# Mutations in a Minibinder Against a Nocardiopsis Bacteriocin

The target was a bacteriocin of the lactococcin 972 family from Nocardiopsis.

Target sequence: MRRSFLGGSITALLTTGALAGAMGAALAATSIGGGTWHHGVTETSVYSNYHHPYNCHGSTAVGTYTDRSRNTEPGRTSHAGAPKAWTNNQSYYRNGC

Starting binder sequence: MSEEIDAIVSELQQLKVDFLIRLPKENGLPPDSPEMRAAHDALSDAIDDFQDRADRLAAALAQ

The predicted pose of the binder on its target:
């Protein structure tokens, strides 16, 4: 009985499709400036939410309007969101006040 | 308690955005008009006021 072996597999074949499906939640959060920043653009909105455990902080979302959060106490999440503009949607965080 | 307040504020921000998408269409207003700027400011101030009141209540209940 003879069998060919498949050796090496090799298949580094990139599971790119699976990555595409699973990436949304992971890409929404970024550790930056000592805090955790959730930002992005959806089909209808731009958002910028920032949590910092130790600093006064804030965040800003720029879409059809600029929504700048107020200064936010340590341990809380600042929230900003605006309707999506055709171009130039932006998100920012501030890790100090 | 503070995590629950943060979640509610996040939902209120989403409702604000949804409303600001509909208002100019329903009223024939440019999205960058002074009326739309005033609506955004009023909604943002109301959400901030909610958060301040909720935070004060939570602190009082923790005593």
């Amino acid at each position: 009985m003879r069998r060919s072996f498949l050796g090496g597999s090799i298949t580094a074949l990139l599971t790119t499709g699976a990555l595409a499906g699973a990436m949304g939640a992971a890409l929404a959060a970024t550790s930056i400036g000592g805090g955790t920043w959730h930002h992005g653009v959806t089909e209808t909105s731009v958002y910028s939410n920032y949590h910092h455990p130790y600093n006064c902080h804030g965040s800003t979302a720029v879409g059809t309007y600029t929504d700048r959060s107020r200064n936010t106490e340590p341990g809380r999440t600042s929230h900003a969101g605006a309707p999506k503009a055709w171009t130039n949607n932006q998100s920012y965080y501030r890790n100090g006040c | 308690m503070s995590e629950e307040i943060d979640a509610i504020v996040s939902e209120l921000q989403q409702l604000k955005v949804d409303f600001l998408i509909r208002l100019p269409k329903e009223n024939g207003l440019p999205p960058d008009s002074p009326e739309m700027r005033a609506a955004h400011d009023a909604l943002s101030d109301a959400i901030d006021d909610f958060q301040d009141r909720a935070d004060r209540l939570a602190a009082a209940l923790a005593q």

Every structure and effect described here came from a computed prediction of the interface, not from measurement.

## V17A and D41L

The first variant combined V17A in helix 1 with D41L in helix 2. Binder Val17 had rested against target Ser45, Ala82 and Pro83, while Asp41 had hydrogen-bonded to target Tyr65. The variant ranked far lower than the starting design, which remained the parent sequence. No reliable complex emerged. Alanine may have underfilled a nonpolar patch, and leucine could not keep the hydrogen bond, but the two effects were inseparable.

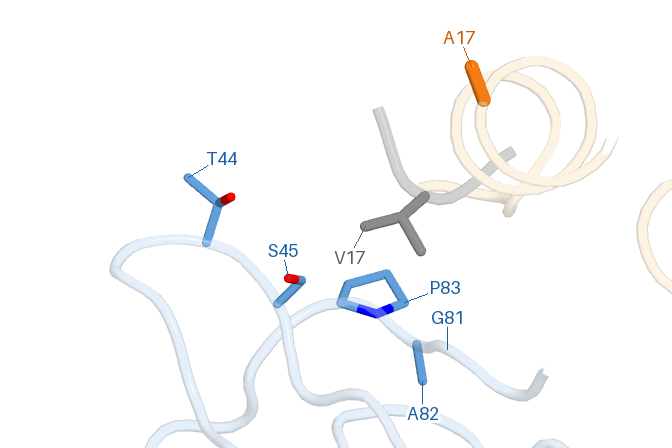
V17A is overlaid on the earlier pose, with the old side chain gray, the new one orange, and target residues including Ser45, Ala82 and Pro83 blue. Only one of the repeated predictions is pictured each time, with dashes for its possible hydrogen bonds; the text goes by what most predictions agree on, which may be fewer bonds.

## D6E and D48Y

Before these mutations, binder Asp6 in helix 1 only grazed target Thr77 and His79, and Asp48 in helix 2 formed a salt bridge with target Arg70. The variant was predicted to bind better and became the parent sequence.

Glu6 packed against target Thr77 and hydrogen-bonded to it. Tyr48 lay against target Ser69 and Arg70, with hydrogen bonds to Asp67 and the backbone of His79. Elsewhere, binder Leu20 lost its packing with target Pro83. The longer reach of the new side chains probably outweighed the lost salt bridge, though neither mutation could be credited alone.

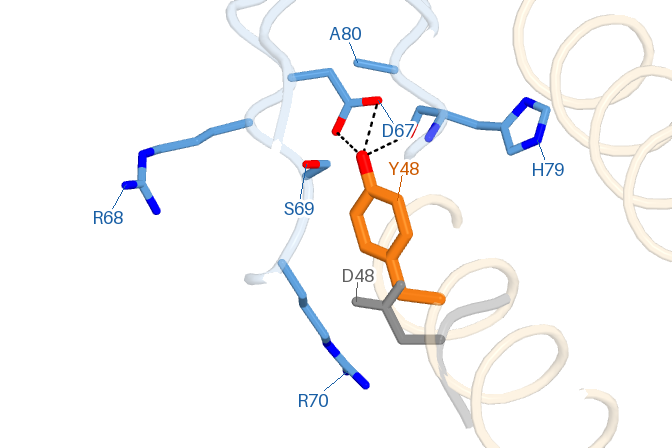
D48Y is shown with target Asp67, Ser69, Arg70 and His79.

## E6K and Q14W

In helix 1, E6K reversed the charge of the glutamate bonded to target Thr77, and Q14W replaced a glutamine hydrogen-bonded to target Thr44. By the model, this variant was far less likely to bind, and it could not be placed with confidence. Lysine near target Arg76 may have been repelled, or tryptophan may have been too bulky.

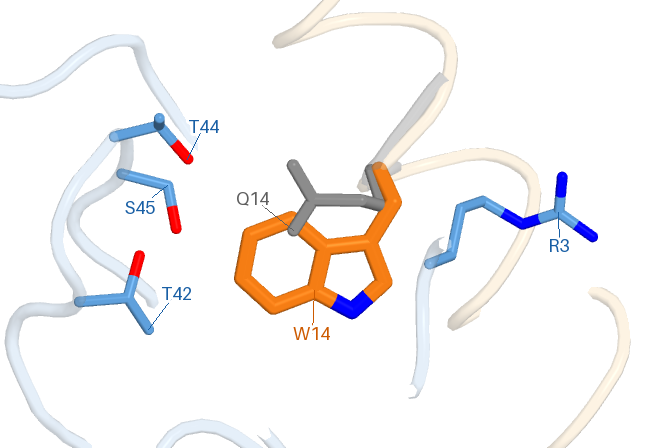
Q14W is overlaid on the earlier pose near target Arg3, Thr42, Thr44 and Ser45.

## E6L

The single mutation E6L put a nonpolar side chain where binder Glu6 had hydrogen-bonded to target Thr77. It was expected to reduce affinity greatly. No dependable arrangement was found, which suggested that this polar part of the target favored a carboxylate over a hydrocarbon.

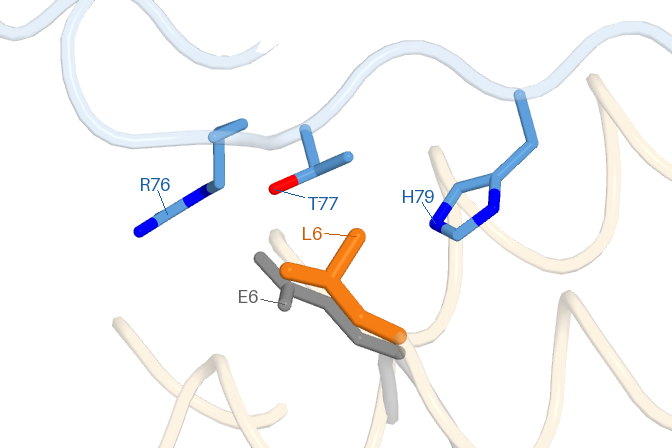
E6L is laid onto the earlier pose beside target Arg76, Thr77 and His79.

## E6L and D55Y

E6L, again opposite target Thr77, was paired with D55Y in helix 2, where Asp55 had made a salt bridge with target Arg76. The pair ranked far below the parent sequence and gave no trustworthy complex. Because E6L alone had a similar effect, little could be learned about the tyrosine.

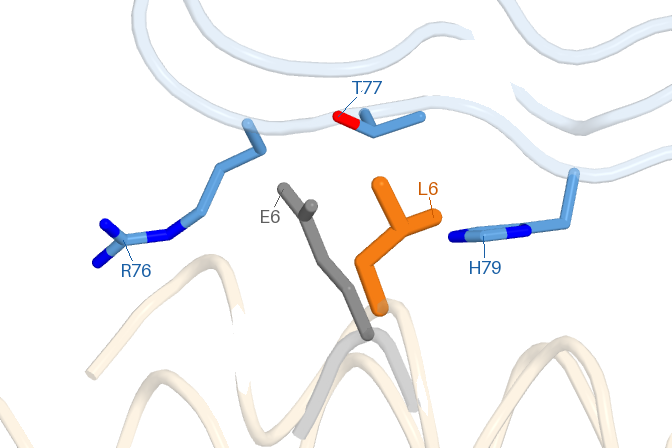
E6L from this variant is superimposed on the earlier pose with target Arg76, Thr77 and His79.

## V9I and Q13K

These mutations lay one turn apart in helix 1. Binder Val9 had leaned on target His79, and Gln13 had hydrogen-bonded to the backbone of target Gly81. The variant was predicted to bind much worse, and its position was uncertain. Isoleucine might have crowded the histidine, or a new positive charge near binder Lys16 might have been unfavorable.

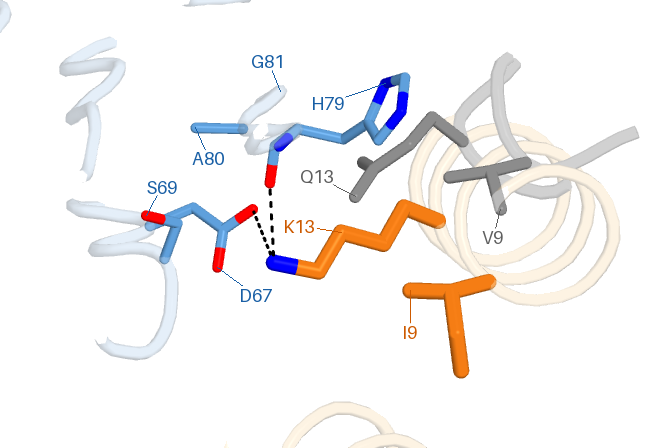
Q13K and V9I appear with target Asp67, His79 and Gly81.

## K16L

K16L removed a helix 1 lysine that made both a salt bridge with target Asp67 and a hydrogen bond to the backbone of target Gly81. The mutation was predicted to be very harmful. The binder had no well-defined placement, probably because leucine could supply neither interaction.

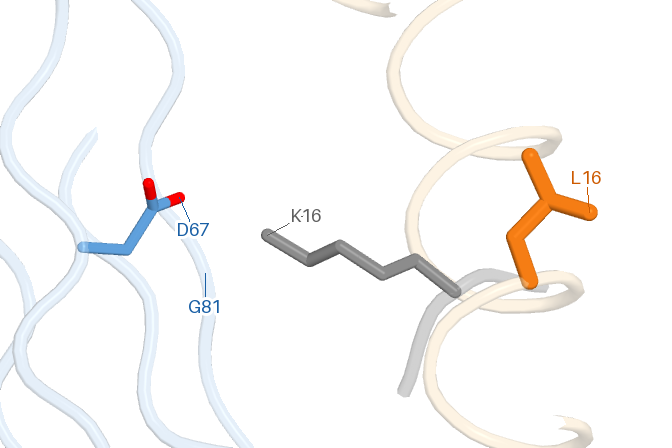
K16L is overlaid on the earlier pose beside target Asp67 and Gly81.

## Q13Y and D18E

Q13Y replaced the glutamine bonded to the backbone of target Gly81, while D18E lengthened a helix 1 aspartate that only brushed target Arg3 and Thr44. The variant ranked about level with the parent sequence, which was retained.

Tyr13 packed against target His79, Glu18 made no lasting contact, and binder Leu20 returned to target Pro83. The added packing may have offset the lost hydrogen bond.

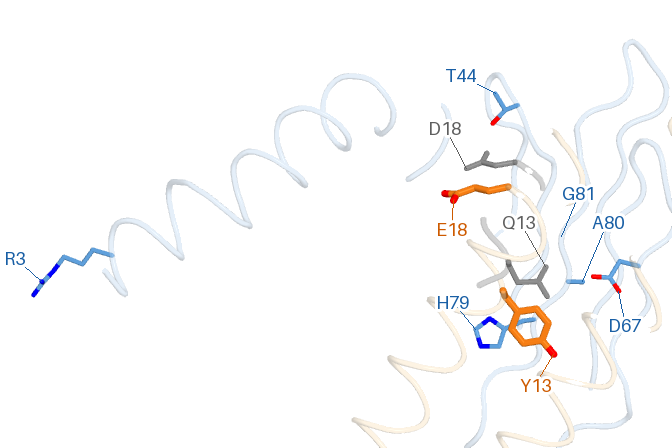
Q13Y and D18E are shown with target Arg3, Thr44, His79 and Gly81.

## K16V

With K16V, a short, branched side chain replaced the lysine linking the binder to target Asp67 and Gly81. Binding became far less likely, by the model, and no reliable complex formed. As with leucine, loss of the charged amino group was a plausible cause.

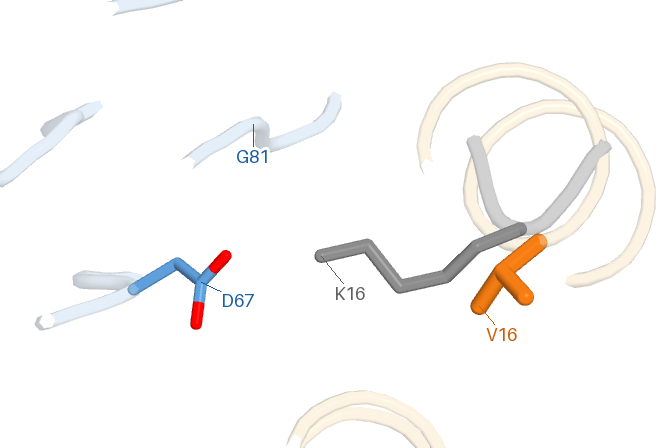
K16V is laid onto the earlier pose near target Asp67 and Gly81.

## L20H

L20H changed a helix 1 leucine that had only marginal contact with target Pro83. The variant ranked far lower and lacked a convincing bound structure. So light a contact did not explain the loss, although a polar ring may have suited the nonpolar surroundings poorly.

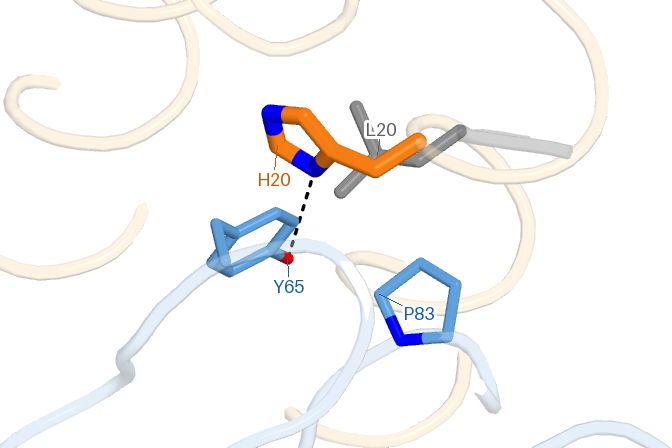
L20H appears with target Tyr65 and Pro83.

## E11D and K16Y

E11D shortened a helix 1 glutamate that scarcely reached target Arg3, and K16Y replaced the partner of target Asp67 and Gly81. A large reduction in affinity was expected, and the new contacts could not be assigned. Tyrosine's inability to form the salt bridge fitted the earlier results at position 16, though E11D could have contributed.

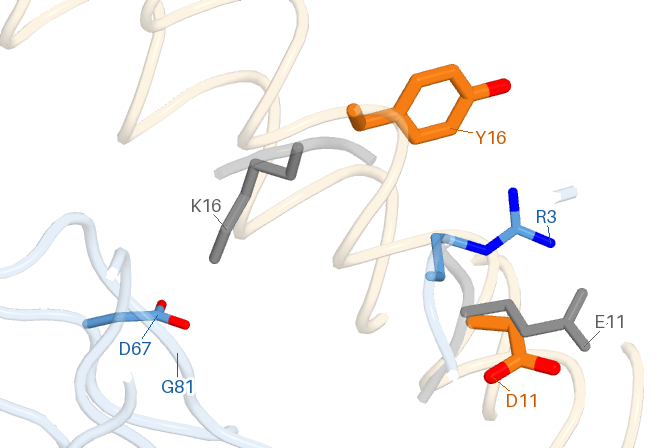
E11D and K16Y are overlaid on the earlier pose with target Arg3, Asp67 and Gly81.

## Q13R

Q13R introduced arginine where binder Gln13 had hydrogen-bonded to the backbone of target Gly81. Much worse binding was predicted, with no settled placement. Since the variant with tyrosine here had been tolerated and the one with lysine had not, positive charge seemed a likelier problem than size alone.

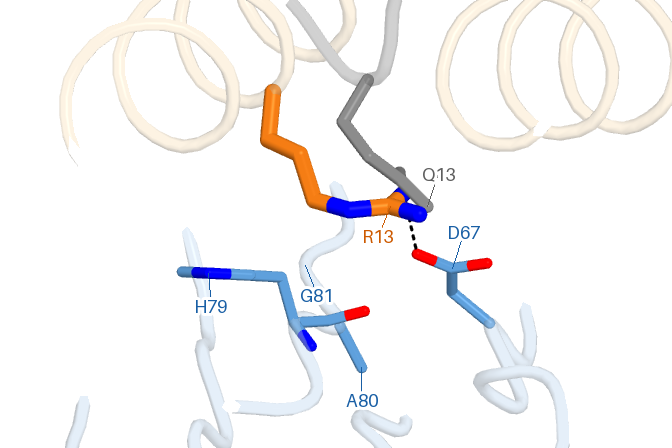
Q13R is shown beside target Asp67, His79, Ala80 and Gly81.

## D49P and D55E

Both mutations affected salt bridges from helix 2, those of Asp49 with target Arg70 and of Asp55 with target Arg76. Together they were predicted to be very harmful, leaving no credible complex. Proline, which lacks a backbone amide hydrogen, may have distorted the helix as well as removing a charge, but it was not tested alone.

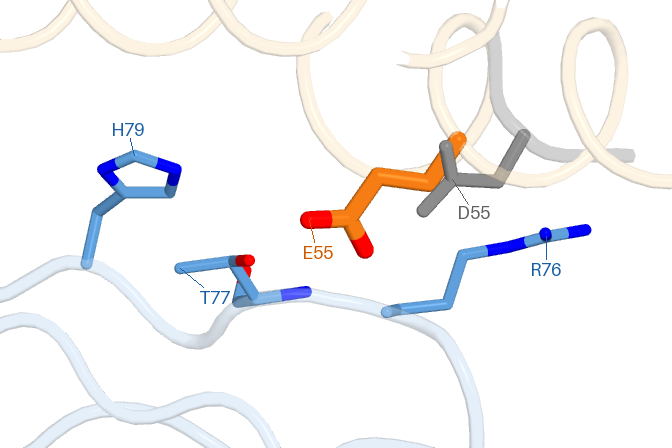
D55E is superimposed on the earlier pose near target Arg76, Thr77 and His79.

## K16Q and D41T

K16Q placed a neutral amide at the lysine that engaged target Asp67 and Gly81. D41T altered binder Asp41, which had no persistent target contact in this parent sequence. The variant ranked far lower, and its contacts were unresolved. Glutamine could still donate hydrogen bonds, so the result hinted that position 16 needed charge, although an effect of D41T was not excluded.

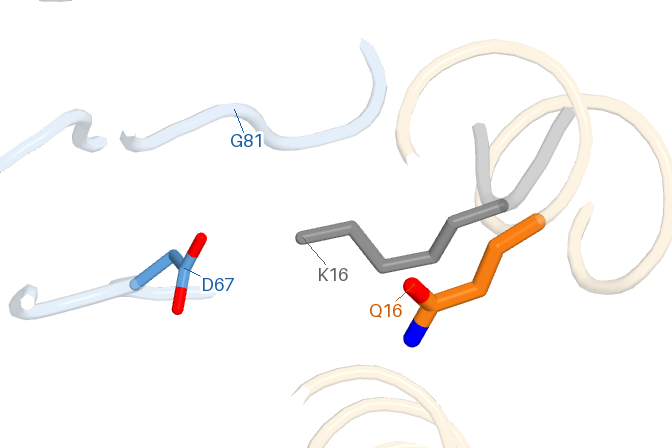
K16Q is laid onto the earlier pose with target Asp67 and Gly81.

## D55E

On its own, D55E added one methylene group to the binder aspartate paired with target Arg76. It was predicted to bind worse, though the drop was smaller than with D49P included. Glu55 kept both the packing and the salt bridge, so the contacts did not explain the decline. The more flexible side chain may have been costlier to hold in place.

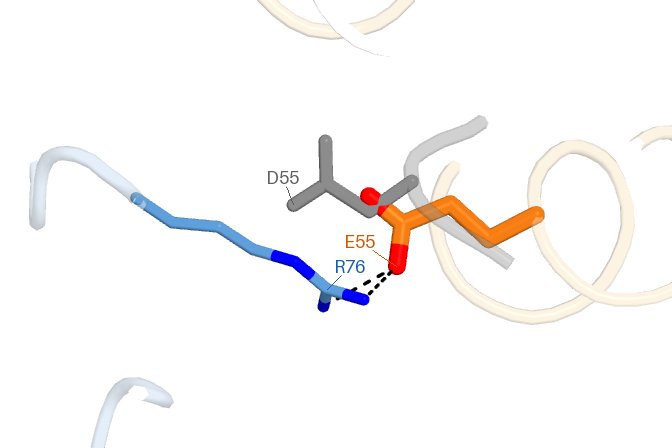
D55E is shown with target Arg76.

## E11F and Y48D

E11F replaced the binder glutamate that skimmed target Arg3. Y48D restored the original aspartate where tyrosine had contacted target Asp67, Ser69, Arg70 and His79. By the model, the variant was far less likely to bind.

Phe11 found no stable partner, Asp48 recovered its salt bridge with target Arg70, and binder Leu20 again met target Pro83. Loss of the tyrosine's broader network was a likely explanation, but the phenylalanine could have shared the blame.

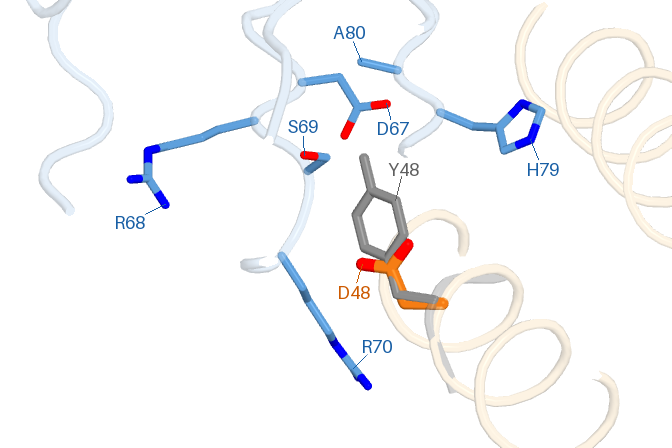
Y48D appears with target Asp67, Ser69, Arg70 and His79.

## I21T and D52W

I21T changed a helix 1 isoleucine nestled against target Thr44 and Pro83, and D52W removed a salt bridge from helix 2 to target Arg70. The pair was expected to reduce affinity sharply, and no dependable structure resulted. Reduced nonpolar packing, lost charge or the bulk of tryptophan could each have been responsible.

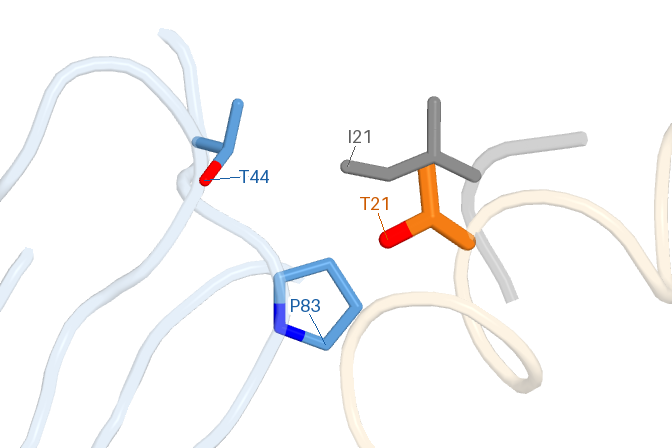
I21T is shown beside target Thr44 and Pro83.

## A39V

A39V enlarged a helix 2 alanine that had no consistent contact with the target. The mutation was predicted to be helpful and joined D6E and D48Y in the parent sequence.

Val39 also stayed clear of the target. However, binder Gln13 gained a hydrogen bond to the backbone of target His79, Leu20 packed against target Pro83, and Tyr48 against target Asp67. The effect was presumably indirect, perhaps through a small adjustment between the helices.

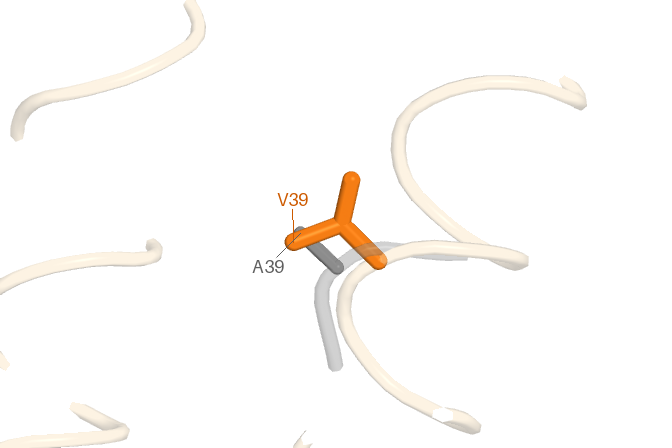
A39V is shown with no target residue close enough to be drawn.

## E11V and P24A

Neither binder Glu11 nor Pro24, both in helix 1, made steady target contact in the new parent sequence. Replacing them with valine and alanine gave a variant that ranked higher, and both mutations were kept.

The new residues did not engage the target either, but the binder shifted. Its Glu6 gained packing and a salt bridge with target Arg76. Binder Gln13 traded hydrogen bonds to the backbone of target His79 and Gly81 for packing against His79, which binder Val9 left. Removing proline may have regularized the helix, although the two mutations were not separated.

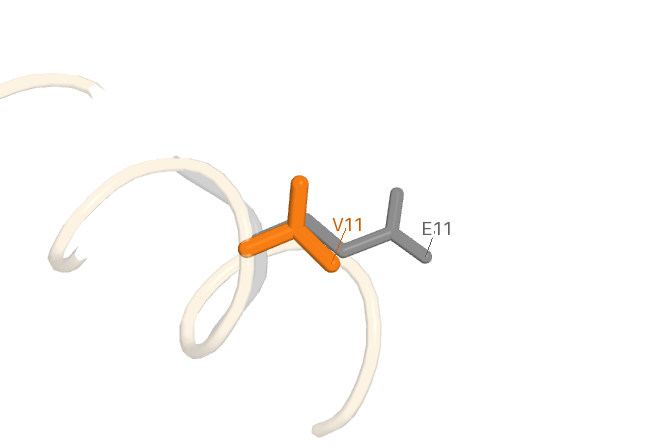
E11V is shown with the old binder laid onto the new pose and no target residue near enough to draw.

## The design with D6E, E11V, P24A, A39V and D48Y

This last variant was the best overall. It ranked far above the starting design, and its interface was predicted with confidence.

Final binder sequence: MSEEIEAIVSVLQQLKVDFLIRLAKENGLPPDSPEMRAVHDALSDAIYDFQDRADRLAAALAQ

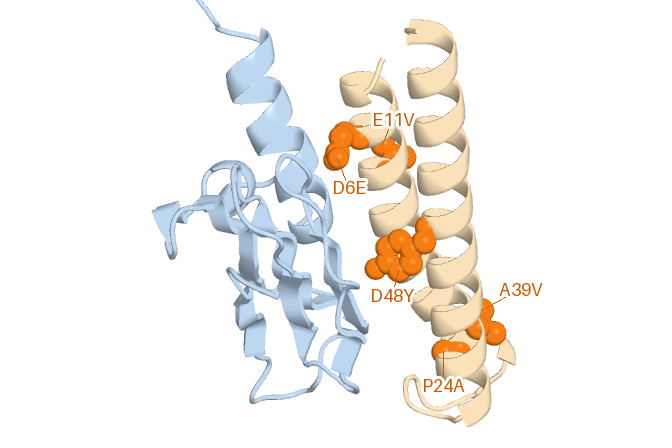
The whole final complex is shown with the target pale blue, the binder pale orange, and side chains that differ from the start as orange spheres.

## What the predictions favored

The predictions favored acidic binder residues facing the target's loop arginines: Glu6 and Asp55 at Arg76, and Asp52 at Arg70. Aspartate was preferred to glutamate at position 55, although it ended close to the like charge of target Glu73. Target Arg70 also hydrogen-bonded to binder Gln51 and, through its backbone, to Tyr48, whose ring packed against it. Designs with that tyrosine ranked above their aspartate counterparts, always with a second mutation present.

Nonpolar side chains suited the other end of the site, where binder Val17 and Ile21 covered target Gly81, Ala82, Pro83 and Thr44. Binder Pro31, Asp32 and Arg37 lay over target Thr64 and Tyr65, and binder His40 hydrogen-bonded to target Tyr65 and Asp67. Binder position 13 accepted neutral glutamine or tyrosine. Every variant lacking Lys16 ranked far lower, which argued for keeping it, even though it was not among the final model's main contacts.

The predictions disfavored leucine at binder position 6, positive charge at 13, histidine at 20 and probably proline within helix 2. They also rewarded mutations away from the interface, A39V and the pair E11V and P24A, which may have changed how the helices presented their side chains.